Side-chain substitutions in a minibinder against the glycine cleavage system H protein

A lysine on an exposed loop, the residue that carries the lipoyl cofactor, marks the site addressed here on the glycine cleavage system H protein. All structures and effects described below were computed, with a prediction rather than an experiment deciding each outcome.

The target sequence was: MKVPADLKYSKEHEWVKVDGNRAIVGITDFAQESLGDIVFVELPSVGDTVEVDDTFGVVESVKTASDLYVPVSGEVVEVNNEVIDSPELVNQDPYGKGWMMVVEMSDPSQLDNLMSAEEYKAMVEEGN

The starting minibinder, of 72 residues, was: HPPRPAGWLSREERVAKHSAGILRAIGRAETVEEVEEIQSDLQERMENHPEERAALLKLDPDFERAIEERRQ

Folding the sequences together gives this model.
């Protein structure tokens, strides 16, 4: 199970990479492995406002569908159209080409509510 | 749960995209075992989403063909 040390993590298995006032968002290696073959991704539009505790999209695998939950509030400034066209990128490269959206954060203090890589790994291992 | 934003796909559109995605996954599978794993995952989906069963069963010929092709 790959959990990069430089990212922050939500309890709903989204990862966040901070780049200045922007947050790059995707789902973890654990999440993509748990879902199986991903066949469909629905993402917001550039310009949408997203808020913590709301959904921002859907990921569907062959066996199940899962809502995507906003890890930090803000404005969507980028959406990864490659993942919409080729959802298997989420399986193949969840922390790279499988990124989903970029959010211009309205409240960067919300990052303090996210887990470190060690905390996230402990949570996932405890659930086994 | 908050309502989904305007412009998101209808249930029918989501089912159609899901089915198309399954066909792409079948196409990427290299072995009979990989096709059968997809089939098993789809069976789990139908058990949990019985309303989708009729649409998903239309994929049976695609699974049969994919397995036959990889046995050769």
């Amino acid at each position: 199970m790959k959990v990069p040390a430089d990212l922050k993590y939500s309890k709903e298995h989204e990862w966040v990479k901070v780049d200045g006032n922007r947050a790059i968002v995707g789902i973890t290696d654990f999440a993509q492995e748990s879902l199986g073959d991903i066949v469909f991704v629905e993402l917001p539009s550039v310009g949408d406002t997203v808020e913590v505790d709301d959904t921002f999209g859907v990921v569907e695998s062959v066996k199940t569908a899962s809502d995507l939950y906003v890890p930090v509030s803000g404005e969507v400034v980028e959406v990864n159209n490659e993942v919409i066209d080729s959802p298997e990128l989420v399986n193949q490269d969840p922390y790279g080409k499988g990124w989903m959206m970029v959010v211009e954060m309205s409240d960067p203090s919300q990052l303090d509510n996210l887990m470190s890589a060690e905390e996230y790994k402990a949570m996932v291992e405890e659930g086994n | 749960h908050p309502p989904r934003p305007a412009g998101w796909l209808s249930r029918e559109e989501r089912v159609a995209k899901h089915s198309a995605g399954i066909l792409r996954a079948i196409g990427r599978a290299e072995t009979v075992e990989e096709v059968e794993e997809i089939q098993s995952d789809l069976q789990e989906r139908m058990e949990n989403h019985p309303e989708e069963r009729a649409a998903l069963l239309k994929l049976d010929p695609d699974f049969e063909r994919a397995i036959e092709e990889r046995r050769q």

The first design carried H18A. In the binder's first helix, His18 had rested against target Val39 and hydrogen-bonded to the backbone of Ser61 and Val62. After the substitution, the binder showed a predicted loss in affinity relative to the start. It could not be placed reliably on the target, perhaps because alanine cannot supply those hydrogen bonds.

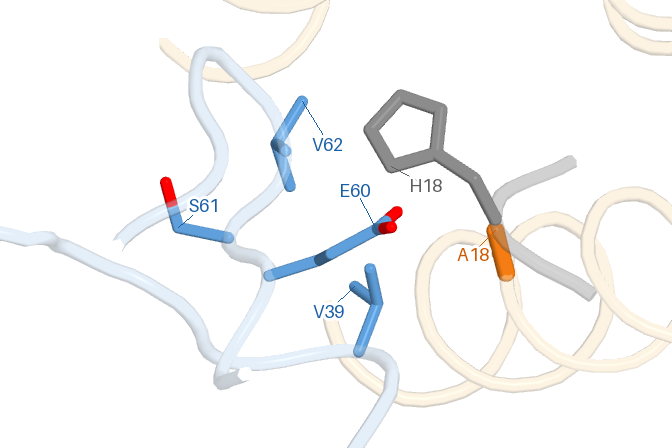
H18A is shown with the old side chain in gray, the new one in orange, and target Val39, Glu60, Ser61 and Val62 in blue. Here and below, any dashes link polar atoms that lie close in one sampled model; the discussion ignores those that don't recur across predictions.

H18K replaced the same histidine with lysine. Predicted affinity improved greatly, and this became the best design so far. Lys18 lay against target Phe40 and formed a salt bridge with Glu60, suggesting that a flexible, positively charged side chain suited this acidic spot. Binder Arg24 also exchanged a hydrogen bond to the target backbone for a salt bridge with Glu88.

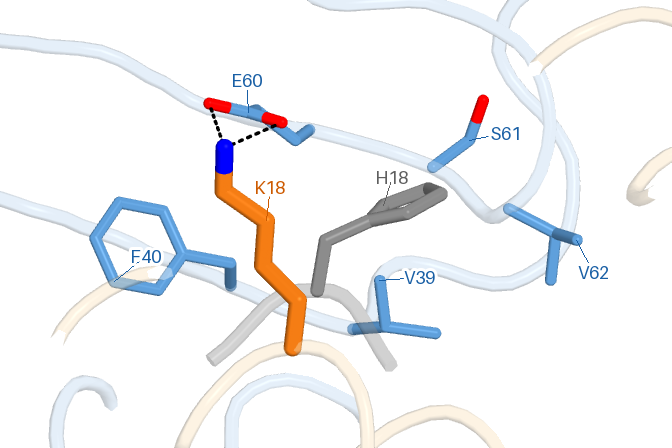
H18K is shown with target Val39, Phe40, Glu60, Ser61 and Val62.

R4H/R24Y altered that arginine together with binder Arg4, a loop residue that grazed target Glu42. Under this pair, modelled affinity moved downward. His4 met target Gly57, Tyr24 touched Glu88 without pairing its charge, and the binder shifted, separating its Arg28 from Glu88. The lost salt bridges were a plausible cause, although neither substitution was tested alone.

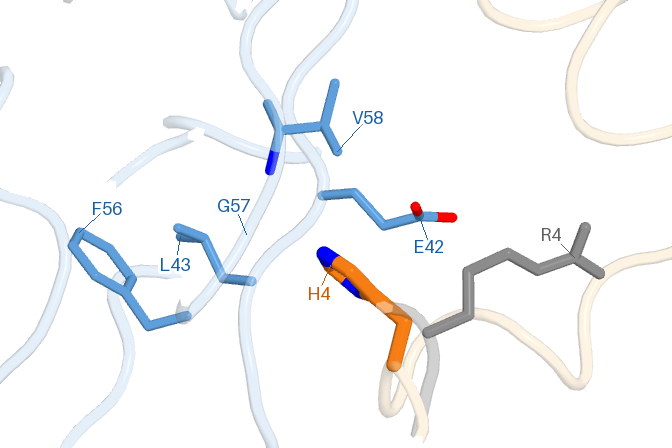
R4H is shown with target Glu42, Phe56 and Gly57.

G21N/A55P changed binder Gly21, which just reached target Val39, and Ala55, which had no lasting target contact from the third helix. In silico, affinity looked about the same, and the pair was not kept. Asn21 hydrogen-bonded to the Val39 backbone and touched target Pro87, while Pro55 stayed out of the interface. The added contacts brought no evident benefit.

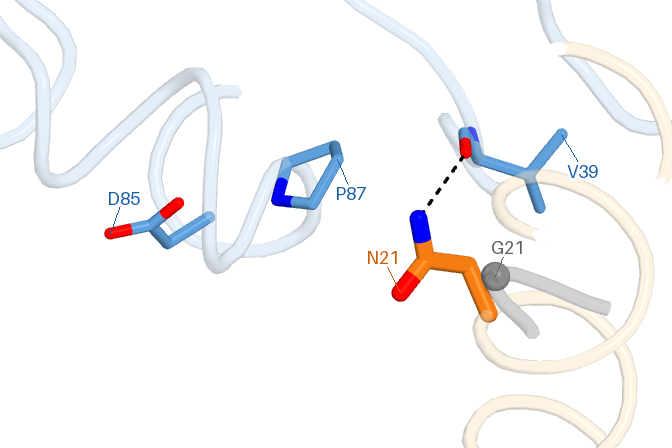
G21N is shown with target Val39, Asp85 and Pro87.

K17E/E44M replaced binder Lys17, which leaned on target Phe40, and Glu44, which lay against target Lys63. Relative to the best design so far, it greatly weakened the predicted association. No dependable binding arrangement emerged. A glutamate at position 17 may have been repelled by the acidic site, though removing an acid beside Lys63 could also have mattered.

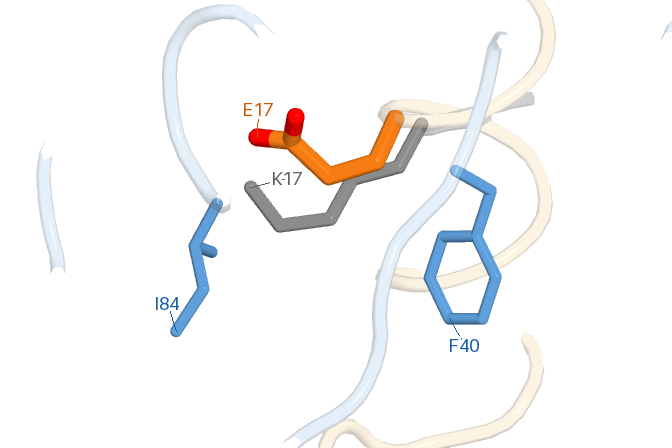
K17E is shown with target Phe40 and Ile84.

W8F/R45K altered binder Trp8, a loop residue touching target Glu42 and Leu43, and Arg45, which reached from the second helix to pair with Glu60, hydrogen-bond to the Ser61 and Val62 backbone and touch Lys63. The binder then showed a large predicted loss in affinity. Phe8 only brushed Glu42, and Lys45 kept Glu60 and Ser61 but lost Val62 and Lys63. Either smaller side chain may have covered too little of the target.

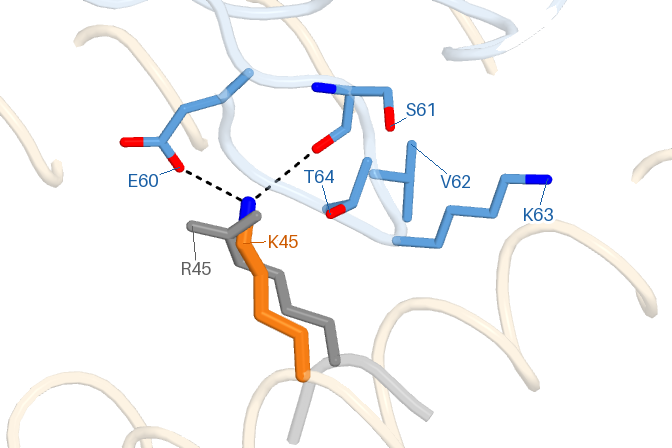
R45K is shown with the target segment from Glu60 to Thr64.

R14K/K18R exchanged two basic binder residues that both touched target Phe40, with Arg14 paired to Glu42 and Lys18 to Glu60. Computed affinity worsened sharply. Both salt bridges survived, but Arg18 lacked the packing against Phe40, and binder Arg45 lost its hydrogen bond to Val62. Conserving charge was apparently not enough.

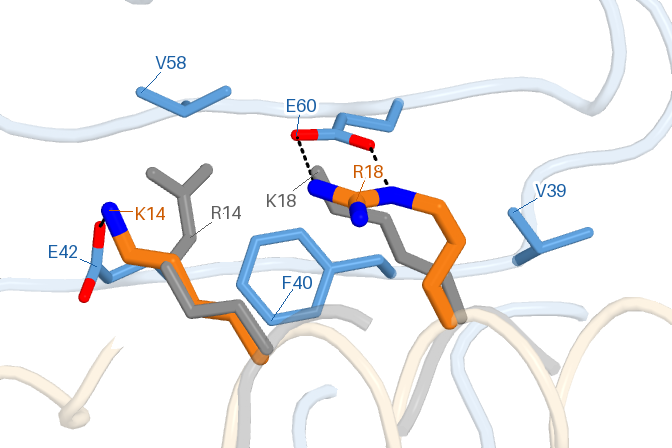
R14K/K18R is shown with target Phe40, Glu42 and Glu60.

P3S/L42R changed binder Pro3, in marginal contact with target Thr55, and Leu42, which sat against target Val62. Under these substitutions, predicted affinity fell. Ser3 made no stable contact and Arg42 scarcely reached Val62, while binder Glu52 came close to the like-charged target Glu60. Replacing a hydrophobic partner of Val62 with a charged one probably contributed.

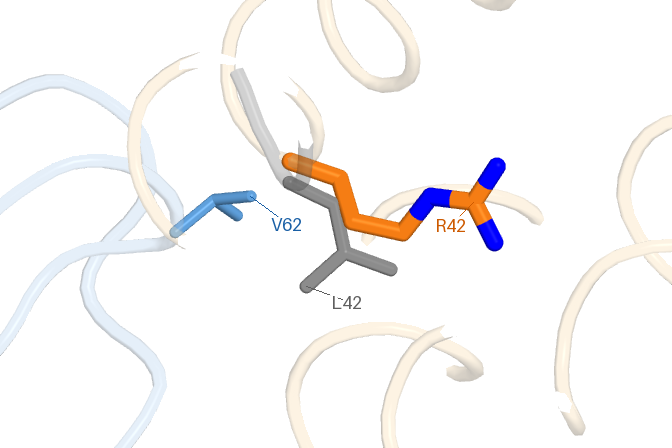
L42R is shown with target Val62.

R14V removed the binder arginine that touched target Phe40 and paired with Glu42. Checked computationally, it looked like a major downgrade. Val14 still met Phe40, but the salt bridge was gone, as was the hydrogen bond from binder Arg45 to target Val62. In this background, the interface seemed to depend on those polar links.

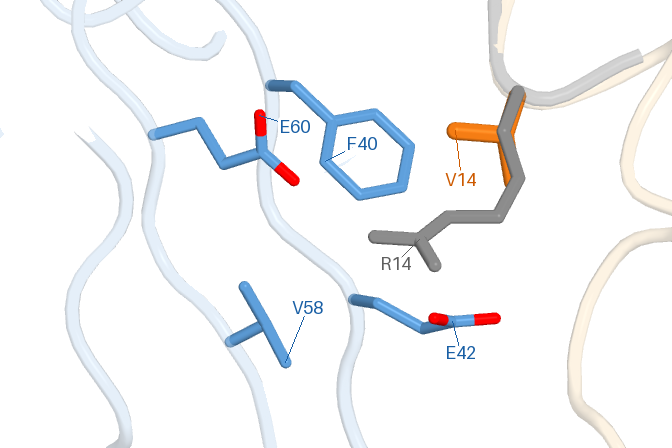
R14V is shown with target Phe40, Glu42, Val58 and Glu60.

K18L/R45K changed both binder residues that formed salt bridges with target Glu60. Compared with the best design so far, still the H18K variant, it greatly weakened the modelled association. The binder's position was too uncertain to assign contacts. Leucine cannot pair with glutamate, which offered one explanation, but R45K had also been part of an earlier large loss.

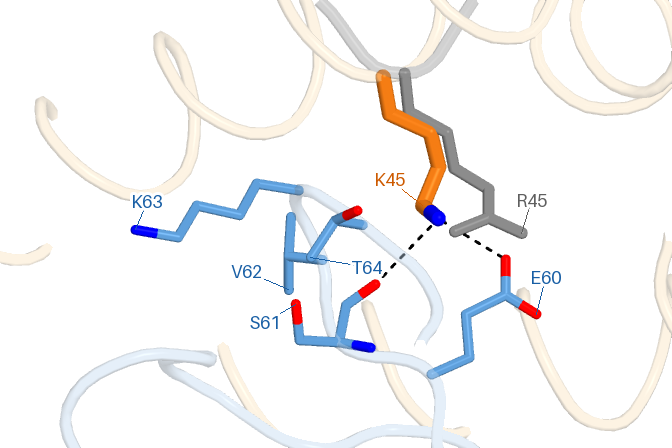
R45K is shown with target Glu60, Ser61, Val62 and Lys63.

A25L/R45W enlarged binder Ala25, which touched target Asp37, and replaced Arg45 with its polar contacts to Glu60, Ser61 and Val62. The binder showed a predicted gain in affinity, and both substitutions were carried forward. Leu25 reached Val39 as well as Asp37, Trp45 lay across target Glu60, Lys63, Thr64 and Ala65, and binder Lys18 gained a hydrogen bond to the Ser61 backbone. Broader packing at either position may have outweighed the lost salt bridge, since Lys18 still paired with Glu60.

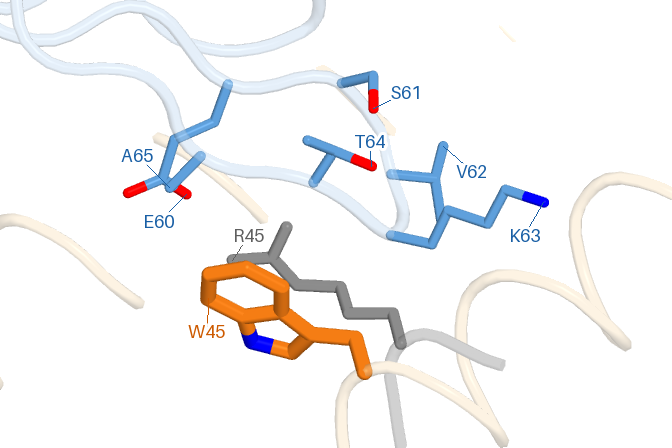
R45W is shown with the target segment from Glu60 to Ala65.

E44I replaced binder Glu44, which by then only skimmed target Lys63. Predicted affinity was maintained, and the substitution was not retained. Ile44 settled against Lys63, while binder Arg4 lost its salt bridge with target Glu42. An acid at position 44 thus seemed dispensable here.

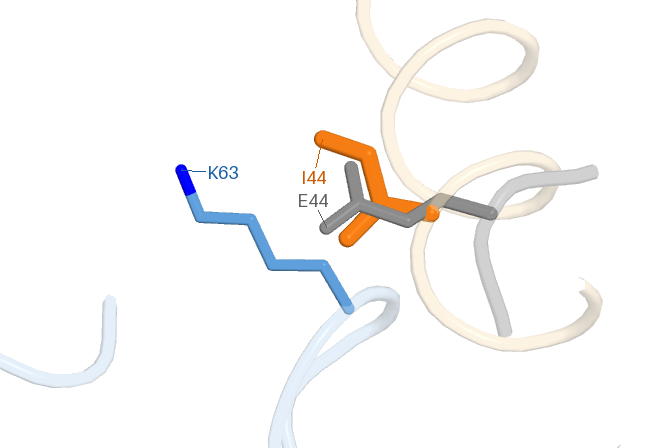
E44I is shown with target Lys63.

K18R, now alone, replaced the binder lysine that touched target Phe40 and Val62, paired with Glu60 and hydrogen-bonded to the Ser61 and Val62 backbone. Under this substitution, computed affinity declined. Arg18 kept the polar contacts but again lacked Phe40, and binder Arg24 lost its hold on target Ser86. The bulkier guanidinium group probably fitted less well than the amine of lysine.

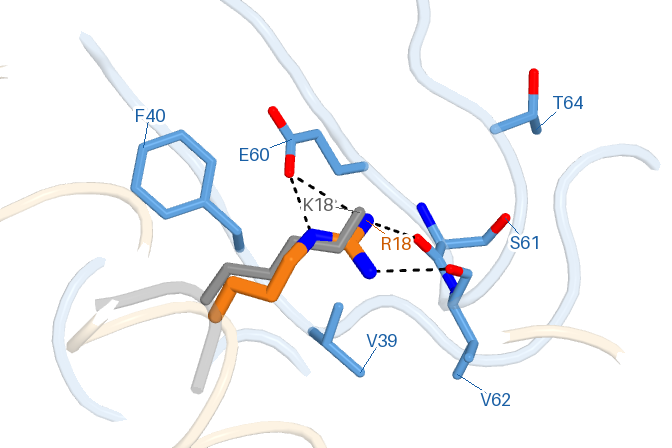
K18R is shown with target Phe40, Glu60, Ser61 and Val62.

W8I/I38K changed binder Trp8, now spread over target Glu42, Phe56 and Gly57, and Ile38, at the edge of target Val62. In silico, it looked like a severe downgrade. The prediction gave no trustworthy placement for the binder. Both designs lacking Trp8 had now fared badly, hinting that its broad ring mattered, though each carried a second substitution.

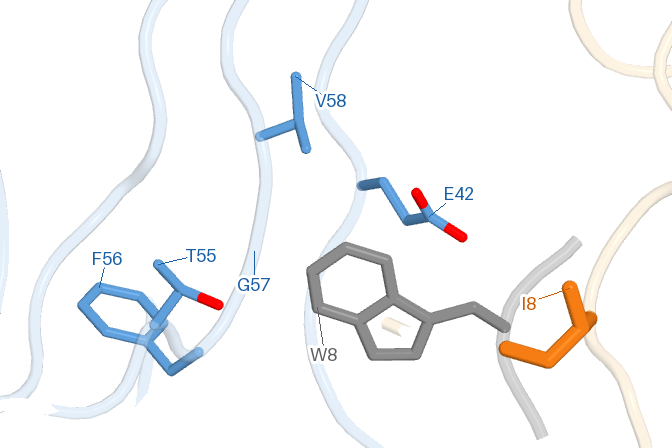
W8I is shown with target Glu42, Phe56 and Gly57.

K17R lengthened the basic binder residue resting on target Phe40. Relative to the best design so far, it strengthened the predicted association and was kept. Arg17 retained Phe40 and also reached target Ile84, so the gain probably came from spanning two hydrophobic residues while preserving the positive charge.

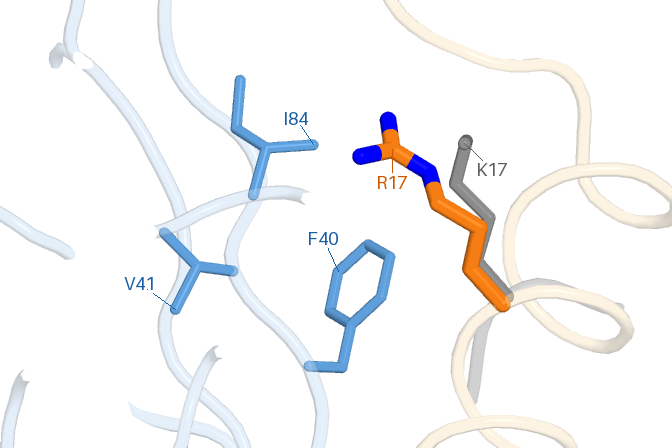
K17R is shown with target Phe40, Val41 and Ile84.

R4L removed the binder loop arginine that paired with target Glu42. The binder showed parity in predicted affinity with the best design so far, which stayed unchanged. Leu4 made no persistent contact, but binder Arg14 took up a salt bridge with Glu42, possibly compensating.

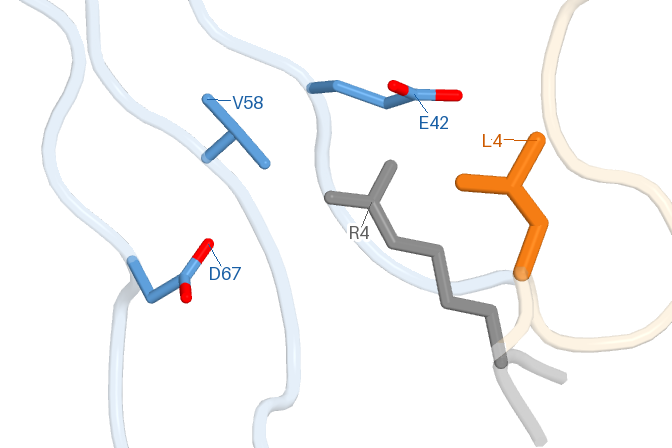
R4L is shown with target Glu42, Val58 and Asp67.

R14V was then tried in the best design so far, where binder Arg14 touched only target Phe40. Modelled affinity was maintained, and the substitution was not adopted. Val14 kept the Phe40 contact, and binder Arg11 gained a salt bridge with target Glu60. The contrast with the earlier R14V design probably reflected context, since Arg4 now paired with Glu42 and Arg14 had no salt bridge to lose.

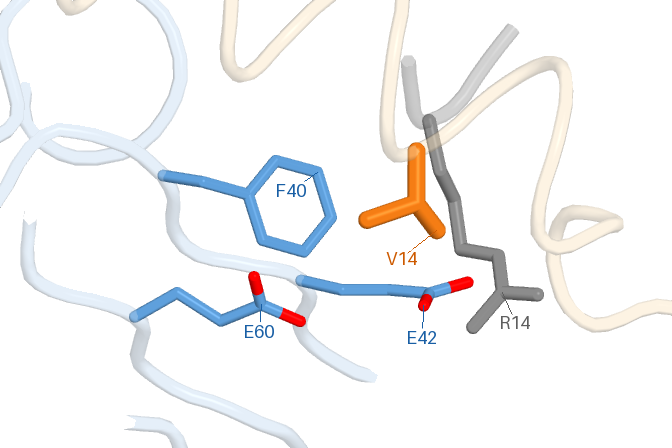
R14V is shown with target Phe40, Glu42 and Glu60.

The best design overall carried H18K/A25L/R45W/K17R. Its interface was modelled with confidence, and it was predicted to bind far better than the starting minibinder.

Its sequence was: HPPRPAGWLSREERVARKSAGILRLIGRAETVEEVEEIQSDLQEWMENHPEERAALLKLDPDFERAIEERRQ

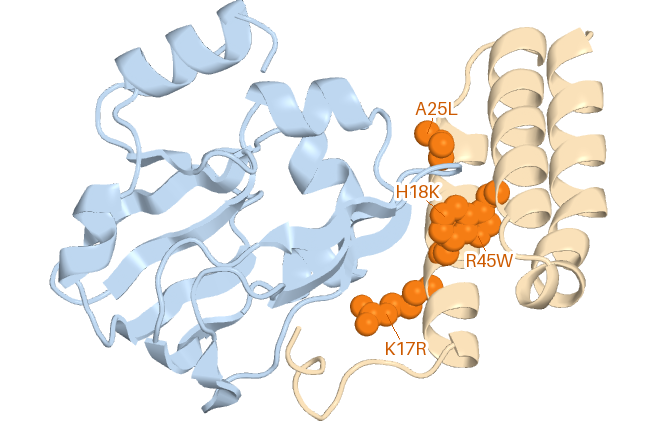
The final complex is shown with the target in pale blue, the binder in pale orange and the side chains of K17R/H18K/A25L/R45W as orange spheres.

Taken together, the predictions favored a binder that met the target's acids with positive charges while covering its exposed hydrophobic residues. The clearest preferences were lysine at binder position 18, engaging target Glu60 and the neighboring backbone, and arginine at 17, spanning Phe40 and Ile84. Leucine at 25 and tryptophan at 45 were favored as a pair, covering target Val39 and the Lys63 loop. Less direct evidence, from double substitutions, supported keeping binder Trp8 over target Phe56 and Gly57, Leu42 against Val62, and Arg24 and Arg28 near Glu88.

The predictions disfavored alanine or arginine at binder position 18, and designs that introduced an acid at 17, a smaller residue at 8, or a positive charge at 38 or 42, although those latter changes were never isolated. Positions 4, 21, 44 and 55 each tolerated a substitution without predicted gain, whereas position 14 accepted valine only in the background where its arginine no longer paired with target Glu42.